Scientist: What surface does this nanobody cover on its target, a bacterial ribonuclease H?

Colleague: In the models, mostly a face of beta strands, with adjoining loops and helices. Structures and outcomes alike are computed, and nothing has been measured.

Scientist: The target is: MLVHLYTDGGSRGNPGPSAIGFVIYKLDKFNKLDQLDQSGLCIGNTTNNVAEYKALIYALARCQELGAKQVNCFLDSLLVVNQLNGKFKIKDAKLIPLAQKIKTLEKNFEGVSYTYIPREKNRLADSLVNEALNYR

The starting nanobody is: QVQLQESGGGLVQPGGSLRLSCAASGSVFSIILTGWYRQVPGKERELVATINTDGQTNFADSARGRFTISRGNAKNTVYLQMNNLKPEDTAVYYCWSLDEDSLLGSTWGQGTQVTVSS

A model of the two together, with the target as the first chain:
């Protein structure tokens, strides 16, 4: 099963109260997006970049639970996309173990891709982050 | 608006090769993912392969190791190279693209027939 995964992570303050959001879609055989799951949850006090990485970790674990074999991931963090695609080195000590966790999770799938999208095109995942932070 | 035109389908012997092409036109700047689906009559469309703007690829199990997906020099054309074709690969192959606005959904080509038969 191929899924499309949209993730977002954010904090209020950097560092500050933080949350993750994600939405998982399966493309229907007849051109309909079928939403399999969505989630937003607080993850404590951290940075924007840590929240972005944790959103992927949580969401990829959920994709595995749903039986996904291939995942196309869409993120509004160009830094995270370029780091995971090997275009940028990861120098931050807090991000290195998170990226390693993602690379370990990738082994549970037959393929994972990371594609940058503008934040205004990631509205549902962004709203899940904001909703979690607003009602904590 | 994005328009997609497939070409390269046809009849081929088992073990043979075909190269499918997908030419995109119109509002191509908004495309973030392009790929190929296939449909056997009476069955659901299934993914074959995708390629993103960074050139990363993803494949269905049935295609892994036999098929490759690539982007042309002009970046508006995507190719599916199909090698070691089997009768099970007989299907209509559709080019597909995803717009950066996920709420707009996707665009499909009209399809090209691939037939693998002796």
């Amino acid at each position: 099963m191929l899924v499309h995964l949209y993730t977002d992570g954010g904090s209020r303050g950097n560092p500050g109260p933080s949350a993750i959001g994600f939405v998982i879609y399966k493309l229907d055989k007849f051109n309909k997006l079928d939403q399999l799951d969505q989630s937003g949850l607080c993850i404590g006090n951290t940075t924007n970049n840590v929240a972005e990485y944790k959103a992927l970790i949580y969401a990829l674990a959920r994709c595995q639970e749903l039986g996904a074999k291939q995942v196309n991931c869409f993120l509004d963090s160009l830094l995270v996309v370029n780091q995971l695609n090997g275009k940028f080195k990861i120098k931050d000590a807090k991000l290195i173990p998170l990226a390693q966790k993602i690379k370990t999770l990738e082994k549970n799938f037959e393929g994972v891709s990371y594609t940058y999208i503008p934040r205004e095109k990631n509205r549902l995942a962004d709203s899940l982050v904001n909703e979690a932070l607003n009602y904590r | 608006q994005v328009q997609l035109q497939e070409s390269g389908g046809g009849l081929v012997q088992p073990g043979g090769s075909l190269r499918l092409s997908c030419a995109a036109s119109g509002s191509v700047f908004s495309i973030i993912l392009t790929g190929w689906y296939r449909q056997v009559p009476g069955k659901e469309r299934e993914l074959v392969a995708t390629i993103n703007t960074d050139g990363q690829t993803n494949f269905a199990d049935s295609a892994r190791g036999r098929f490759t997906i690539s982007r042309g020099n002009a970046k508006n054309t995507v190719y599916l190279q199909m090698n070691n074709l089997k009768p099970e690969d007989t299907a209509v192959y559709y080019c597909w693209s995803l717009d950066e606005d996920s709420l707009l959904g996707s665009t499909w080509g009209q399809g090209t027939q691939v037939t693998v038969s002796s």

Numbering is sequential along each chain, and substitutions are always in the binder. The first step combines G55S and F59L in CDR2 with E100S and G105E in CDR3. The start has no reliable placement to show contacts. Is the variant predicted to strengthen or weaken binding?

Colleague: To strengthen it greatly, so it becomes the current lead. L59's backbone hydrogen-bonds to target Q70, S100 grazes target K121, and S55 and E105 make no lasting contact. No single substitution can be credited.

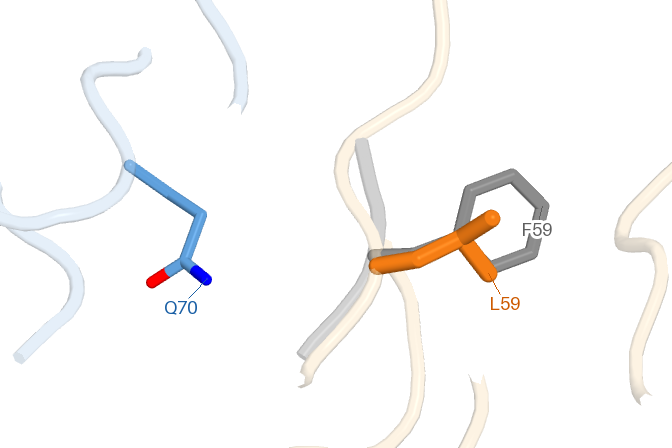
F59L beside target Q70, with the old side chain gray, the new one orange and target residues blue. Throughout, dashed lines are the polar contacts of just the one model drawn; the text goes by what most predictions agree on, which may be fewer bonds.

Scientist: Say what L59H does, at the position whose backbone bonds to target Q70.

Colleague: It loosens the predicted interaction. The backbone bond survives, so the contacts don't explain why.

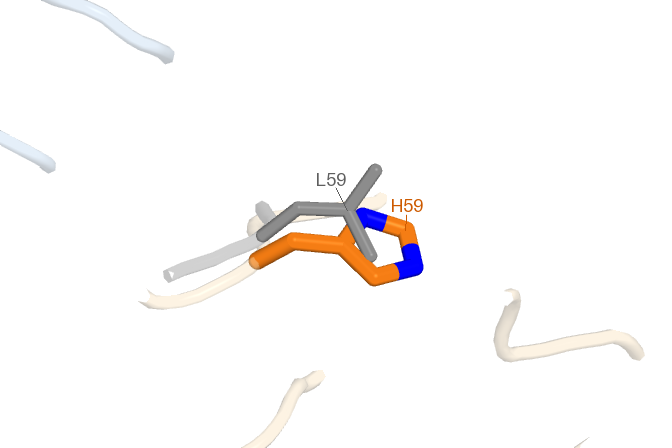
L59H, with no target residue near enough to draw.

Scientist: Next come I32L and L33F in CDR1, with L59N and L98V. I32 and CDR3's L98 rest against target F74, binder L33 against target N72, and L59 bonds to Q70. Do these compromise binding?

Colleague: Yes, severely, by prediction. The binder has no dependable placement. Reshaping several hydrophobic side chains together may spoil the fit.

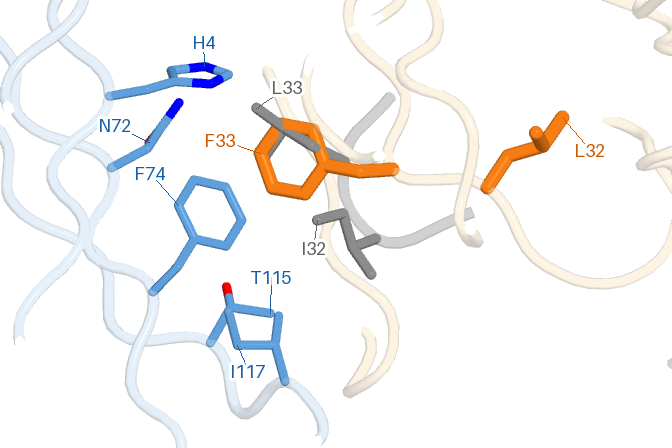
I32L and L33F near target N72 and F74.

Scientist: In CDR2, N58 lies against target Q70 and G111 and hydrogen-bonds to N72 and the V71 backbone. Would N58K be an upgrade?

Colleague: No, a large predicted downgrade, with no settled docking. A long, charged lysine probably cannot replace a compact amide that both donates and accepts hydrogen bonds.

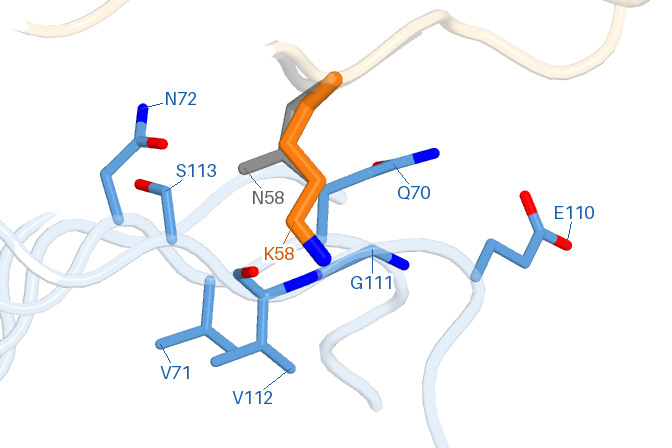
N58K overlaid on the earlier pose, near target Q70, V71 and N72.

Scientist: CDR2's T50 also hydrogen-bonds to target N72. Does T50S strengthen or weaken the complex?

Colleague: It weakens the modelled complex. Serine only brushes N72, and binder N58 loses its bond to target V71. Threonine's methyl may hold the hydroxyl, and the nearby network, in position.

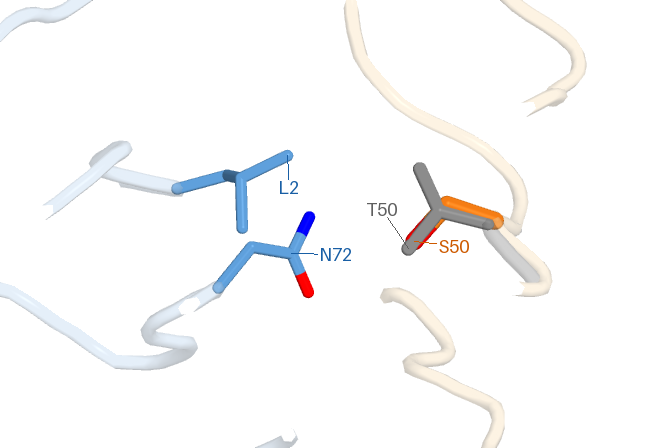
T50S near target L2 and N72.

Scientist: Take L33Y, D54W, L59I and S100R. On the target, the old residues respectively touch N72, bond to N85 and K87, bond to Q70 and graze K121. Could these weaken the interaction?

Colleague: Yes, they likely weaken it greatly, and the placement becomes uncertain. Tryptophan cannot keep D54's salt bridge to K87, though the other substitutions may matter too.

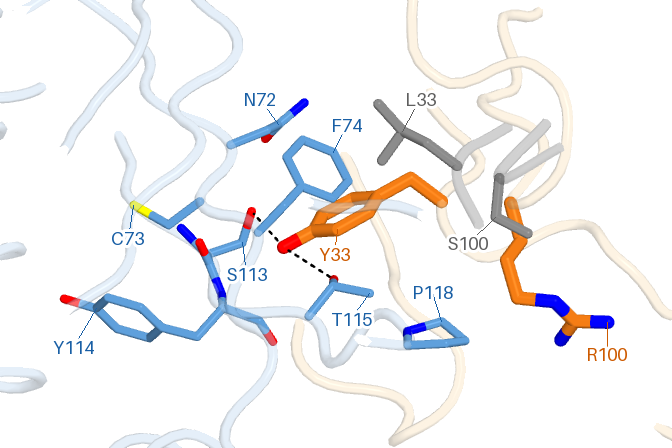
L33Y and S100R, with target N72, F74 and P118.

Scientist: Is L59N alone, again at the backbone contact with target Q70, predicted to strengthen or weaken binding?

Colleague: To weaken it. As with histidine, the bond remains. Leucine may support the binder's local shape better than either polar residue, but the contacts don't show that.

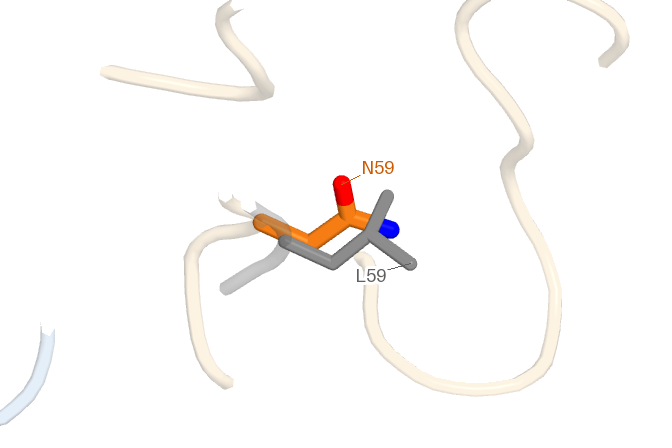
L59N, with no target residue within drawing range.

Scientist: Say what I32F, L33V, L59F and L103T do. The first three positions meet target F74, N72 and Q70, while CDR3's L103 sits against target Y6 and K121.

Colleague: They sharply loosen the predicted interaction, leaving no credible docking. Altered bulk in CDR1 or lost hydrophobic surface at 103 could contribute.

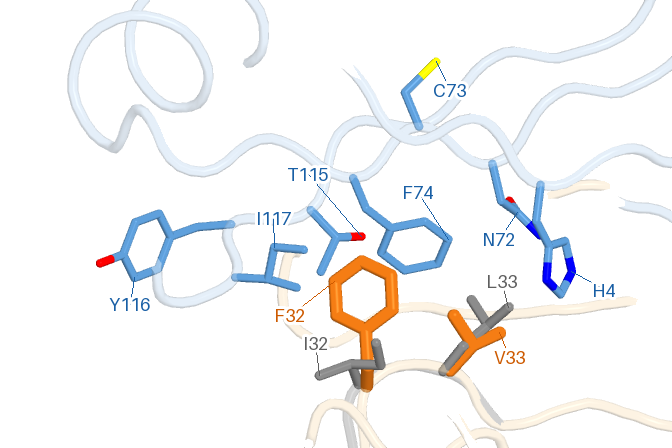
I32F and L33V overlaid on the earlier pose, near target N72 and F74.

Scientist: Now T50V, N52D, N58F and L98F. T50 and N58 bond to target N72, CDR2's N52 bonds to target T115 and the Y114 backbone, and L98 meets target F74. Do these compromise binding?

Colleague: Yes, heavily in the prediction, which finds no firm placement. Three hydrogen-bonding side chains lose their donors at once, a plausible cause.

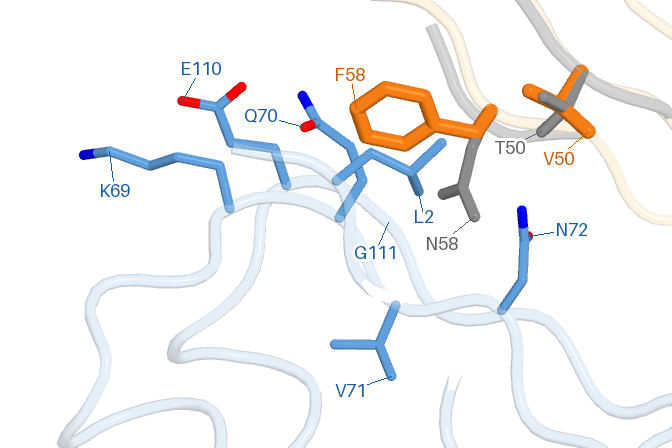
N58F and T50V overlaid on the earlier pose, near target Q70, V71 and N72.

Scientist: Suppose someone swapped in L33N, where leucine leans on target N72. An upgrade?

Colleague: No, a large predicted downgrade. The asparagine touches target F74 and bonds to T115, and binder D61, L98 and S100 gain contacts. But T50 loses its bond to target N72, and N58 loses Q70 and V71. The binder seems to shift at CDR2's expense.

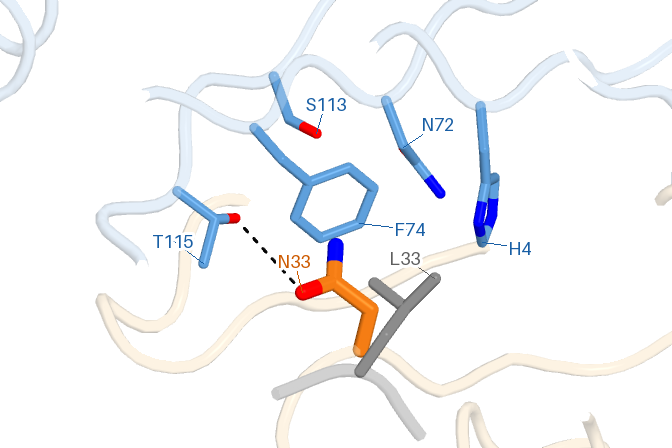
L33N near target N72, F74 and T115.

Scientist: CDR2's Q56 lies against target S113 and hydrogen-bonds to N85 and the Y114 backbone. Does Q56E strengthen or weaken the complex?

Colleague: It greatly weakens the modelled complex, which has no trustworthy arrangement. Glutamate has a similar shape but cannot donate hydrogen bonds, and its charge may sit poorly near binder D54.

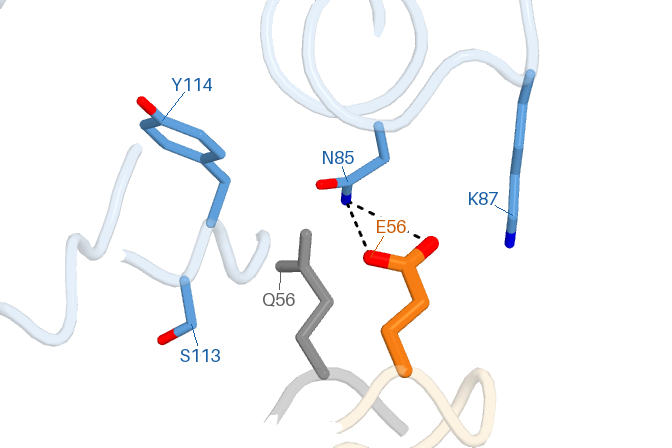
Q56E near target N85, K87, S113 and Y114.

Scientist: Consider N52L, D54P, D101E and L104M. N52 bonds to target Y114 and T115, and D54 to N85 and K87. In CDR3, D101 forms a salt bridge with target K121 and L104 touches target Y25. Could these weaken the interaction?

Colleague: Yes, a steep loss is expected, with the docking unresolved. Leucine and proline lack the polar side chains CDR2 used, which may be enough.

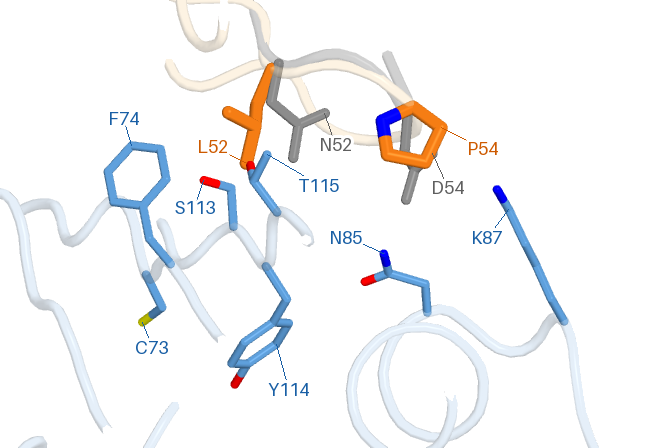
N52L and D54P overlaid on the earlier pose, near target N85, K87 and T115.

Scientist: CDR3's S106 just skims target N31. Is S106G predicted to strengthen or weaken binding?

Colleague: To strengthen it greatly, and this variant becomes the current lead. Glycine makes no persistent contact, so contacts don't explain the gain. Its backbone freedom may let the loop settle better.

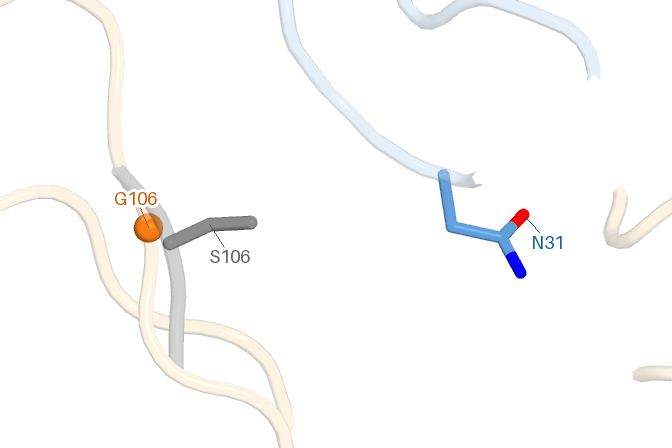
S106G near target N31.

Scientist: Say what L33R, D54T, L103P and L104I do to that lead. On the target, the old residues respectively meet N72, N85 with K87, Y6 with K121, and Y25.

Colleague: They loosen the predicted interaction drastically, and no placement is convincing. Charge at 33, a missing salt bridge or a proline-distorted CDR3 could each contribute.

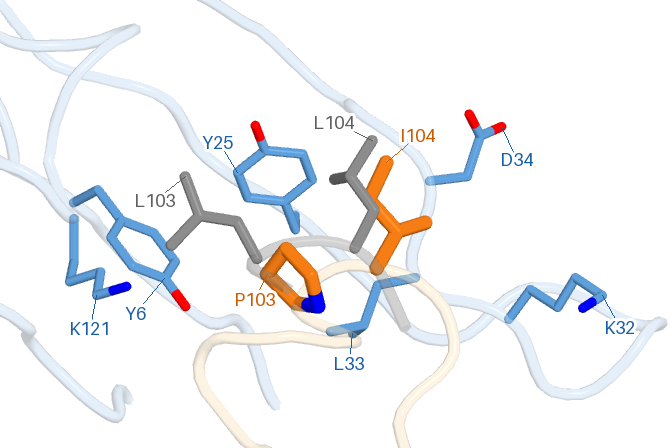
L103P and L104I overlaid on the earlier pose, near target Y6, Y25 and K121.

Scientist: D54 hydrogen-bonds to target N85 and pairs with K87. Does D54S compromise binding?

Colleague: Yes, predicted binding falls. Serine makes only glancing contact with N85, and the salt bridge is gone. Aspartate's reach and negative charge probably both help.

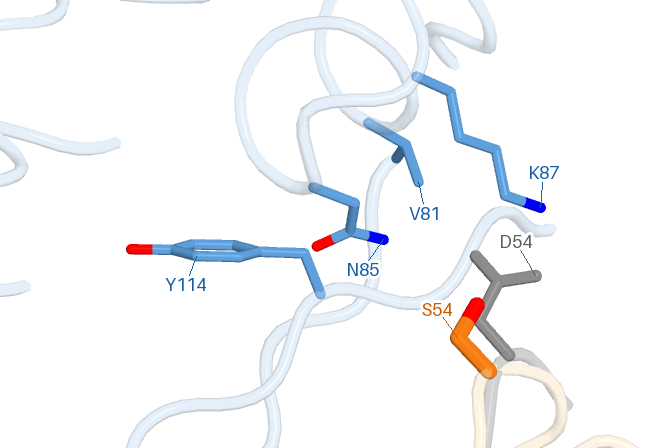
D54S near target N85 and K87.

Scientist: Suppose someone swapped in I32K, L98F, D101E and L103I. I32 and L98 flank target F74, D101 pairs with target K121, and L103 touches K121 and Y6. An upgrade?

Colleague: No, a large predicted downgrade. F98 keeps F74 and E101 keeps the salt bridge, but K32 leaves F74 and only grazes target T115 and Y116. I103 trades K121 for target Y25 and L33, which L104 also reaches. Framework R45 and W108 lose target N31 and L27 respectively, suggesting a wider shift with no isolated cause.

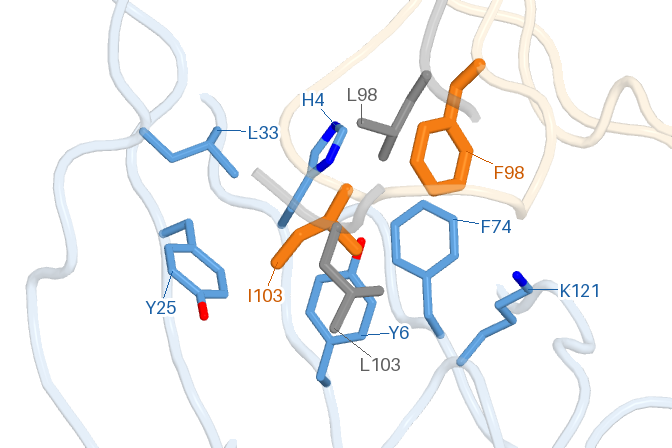
L103I and L98F near target Y6, Y25, F74 and K121.

Scientist: Does L98Y, where leucine rests on target F74, strengthen or weaken the complex?

Colleague: It greatly weakens the modelled complex. Tyrosine touches target H4, Y6, L33 and F74 and hydrogen-bonds to Y6, so lost contacts are no explanation. The ring may crowd a space that suits leucine.

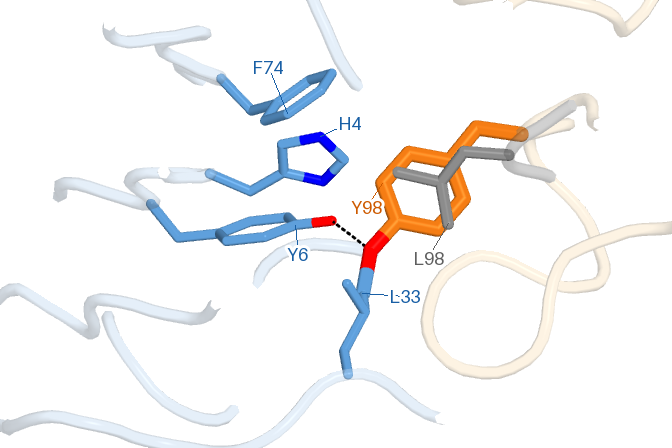
L98Y among target H4, Y6, L33 and F74.

Scientist: Which design is best overall?

Colleague: The one carrying G55S, F59L, E100S, G105E and S106G, with a confident modelled interface and far better predicted binding than the start.

Its sequence is: QVQLQESGGGLVQPGGSLRLSCAASGSVFSIILTGWYRQVPGKERELVATINTDSQTNLADSARGRFTISRGNAKNTVYLQMNNLKPEDTAVYYCWSLDSDSLLEGTWGQGTQVTVSS

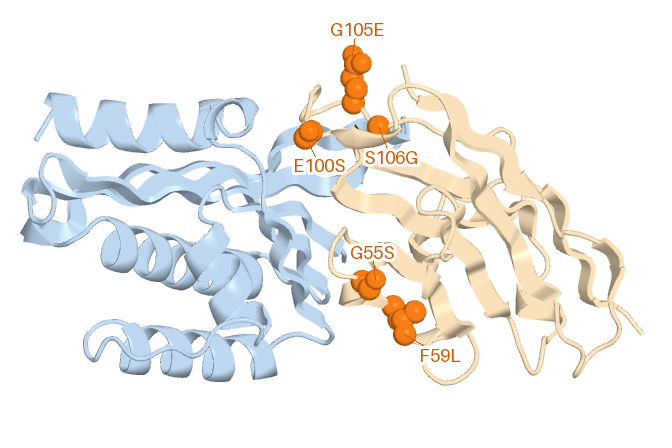
The final complex, with the target pale blue, the binder pale orange and side chains changed from the start as orange spheres.

Scientist: So what does this target want from a binder?

Colleague: The predictions favor a precise polar CDR2: T50 and N58 at target N72, a neutral amide at 56 and aspartate at 54 near target N85 and K87, and N52 at target T115. They also favor moderately sized hydrophobic side chains, with binder L33 at target N72 and I32 and L98 at F74. Binder L103 and L104 cover target Y6 and Y25, D101 pairs with K121, and framework Y37, R45 and W108 cover L27 and N31. Positions 32, 52, 101, 103 and 104 changed only in groups, so their preferences are less certain.

Leucine at 59 and glycine at 106 are favored despite making no side-chain contact. The models argue against charge at 56 or 58, serine at 50 or 54, asparagine at 33 and tyrosine at 98, even when a substitution adds contacts.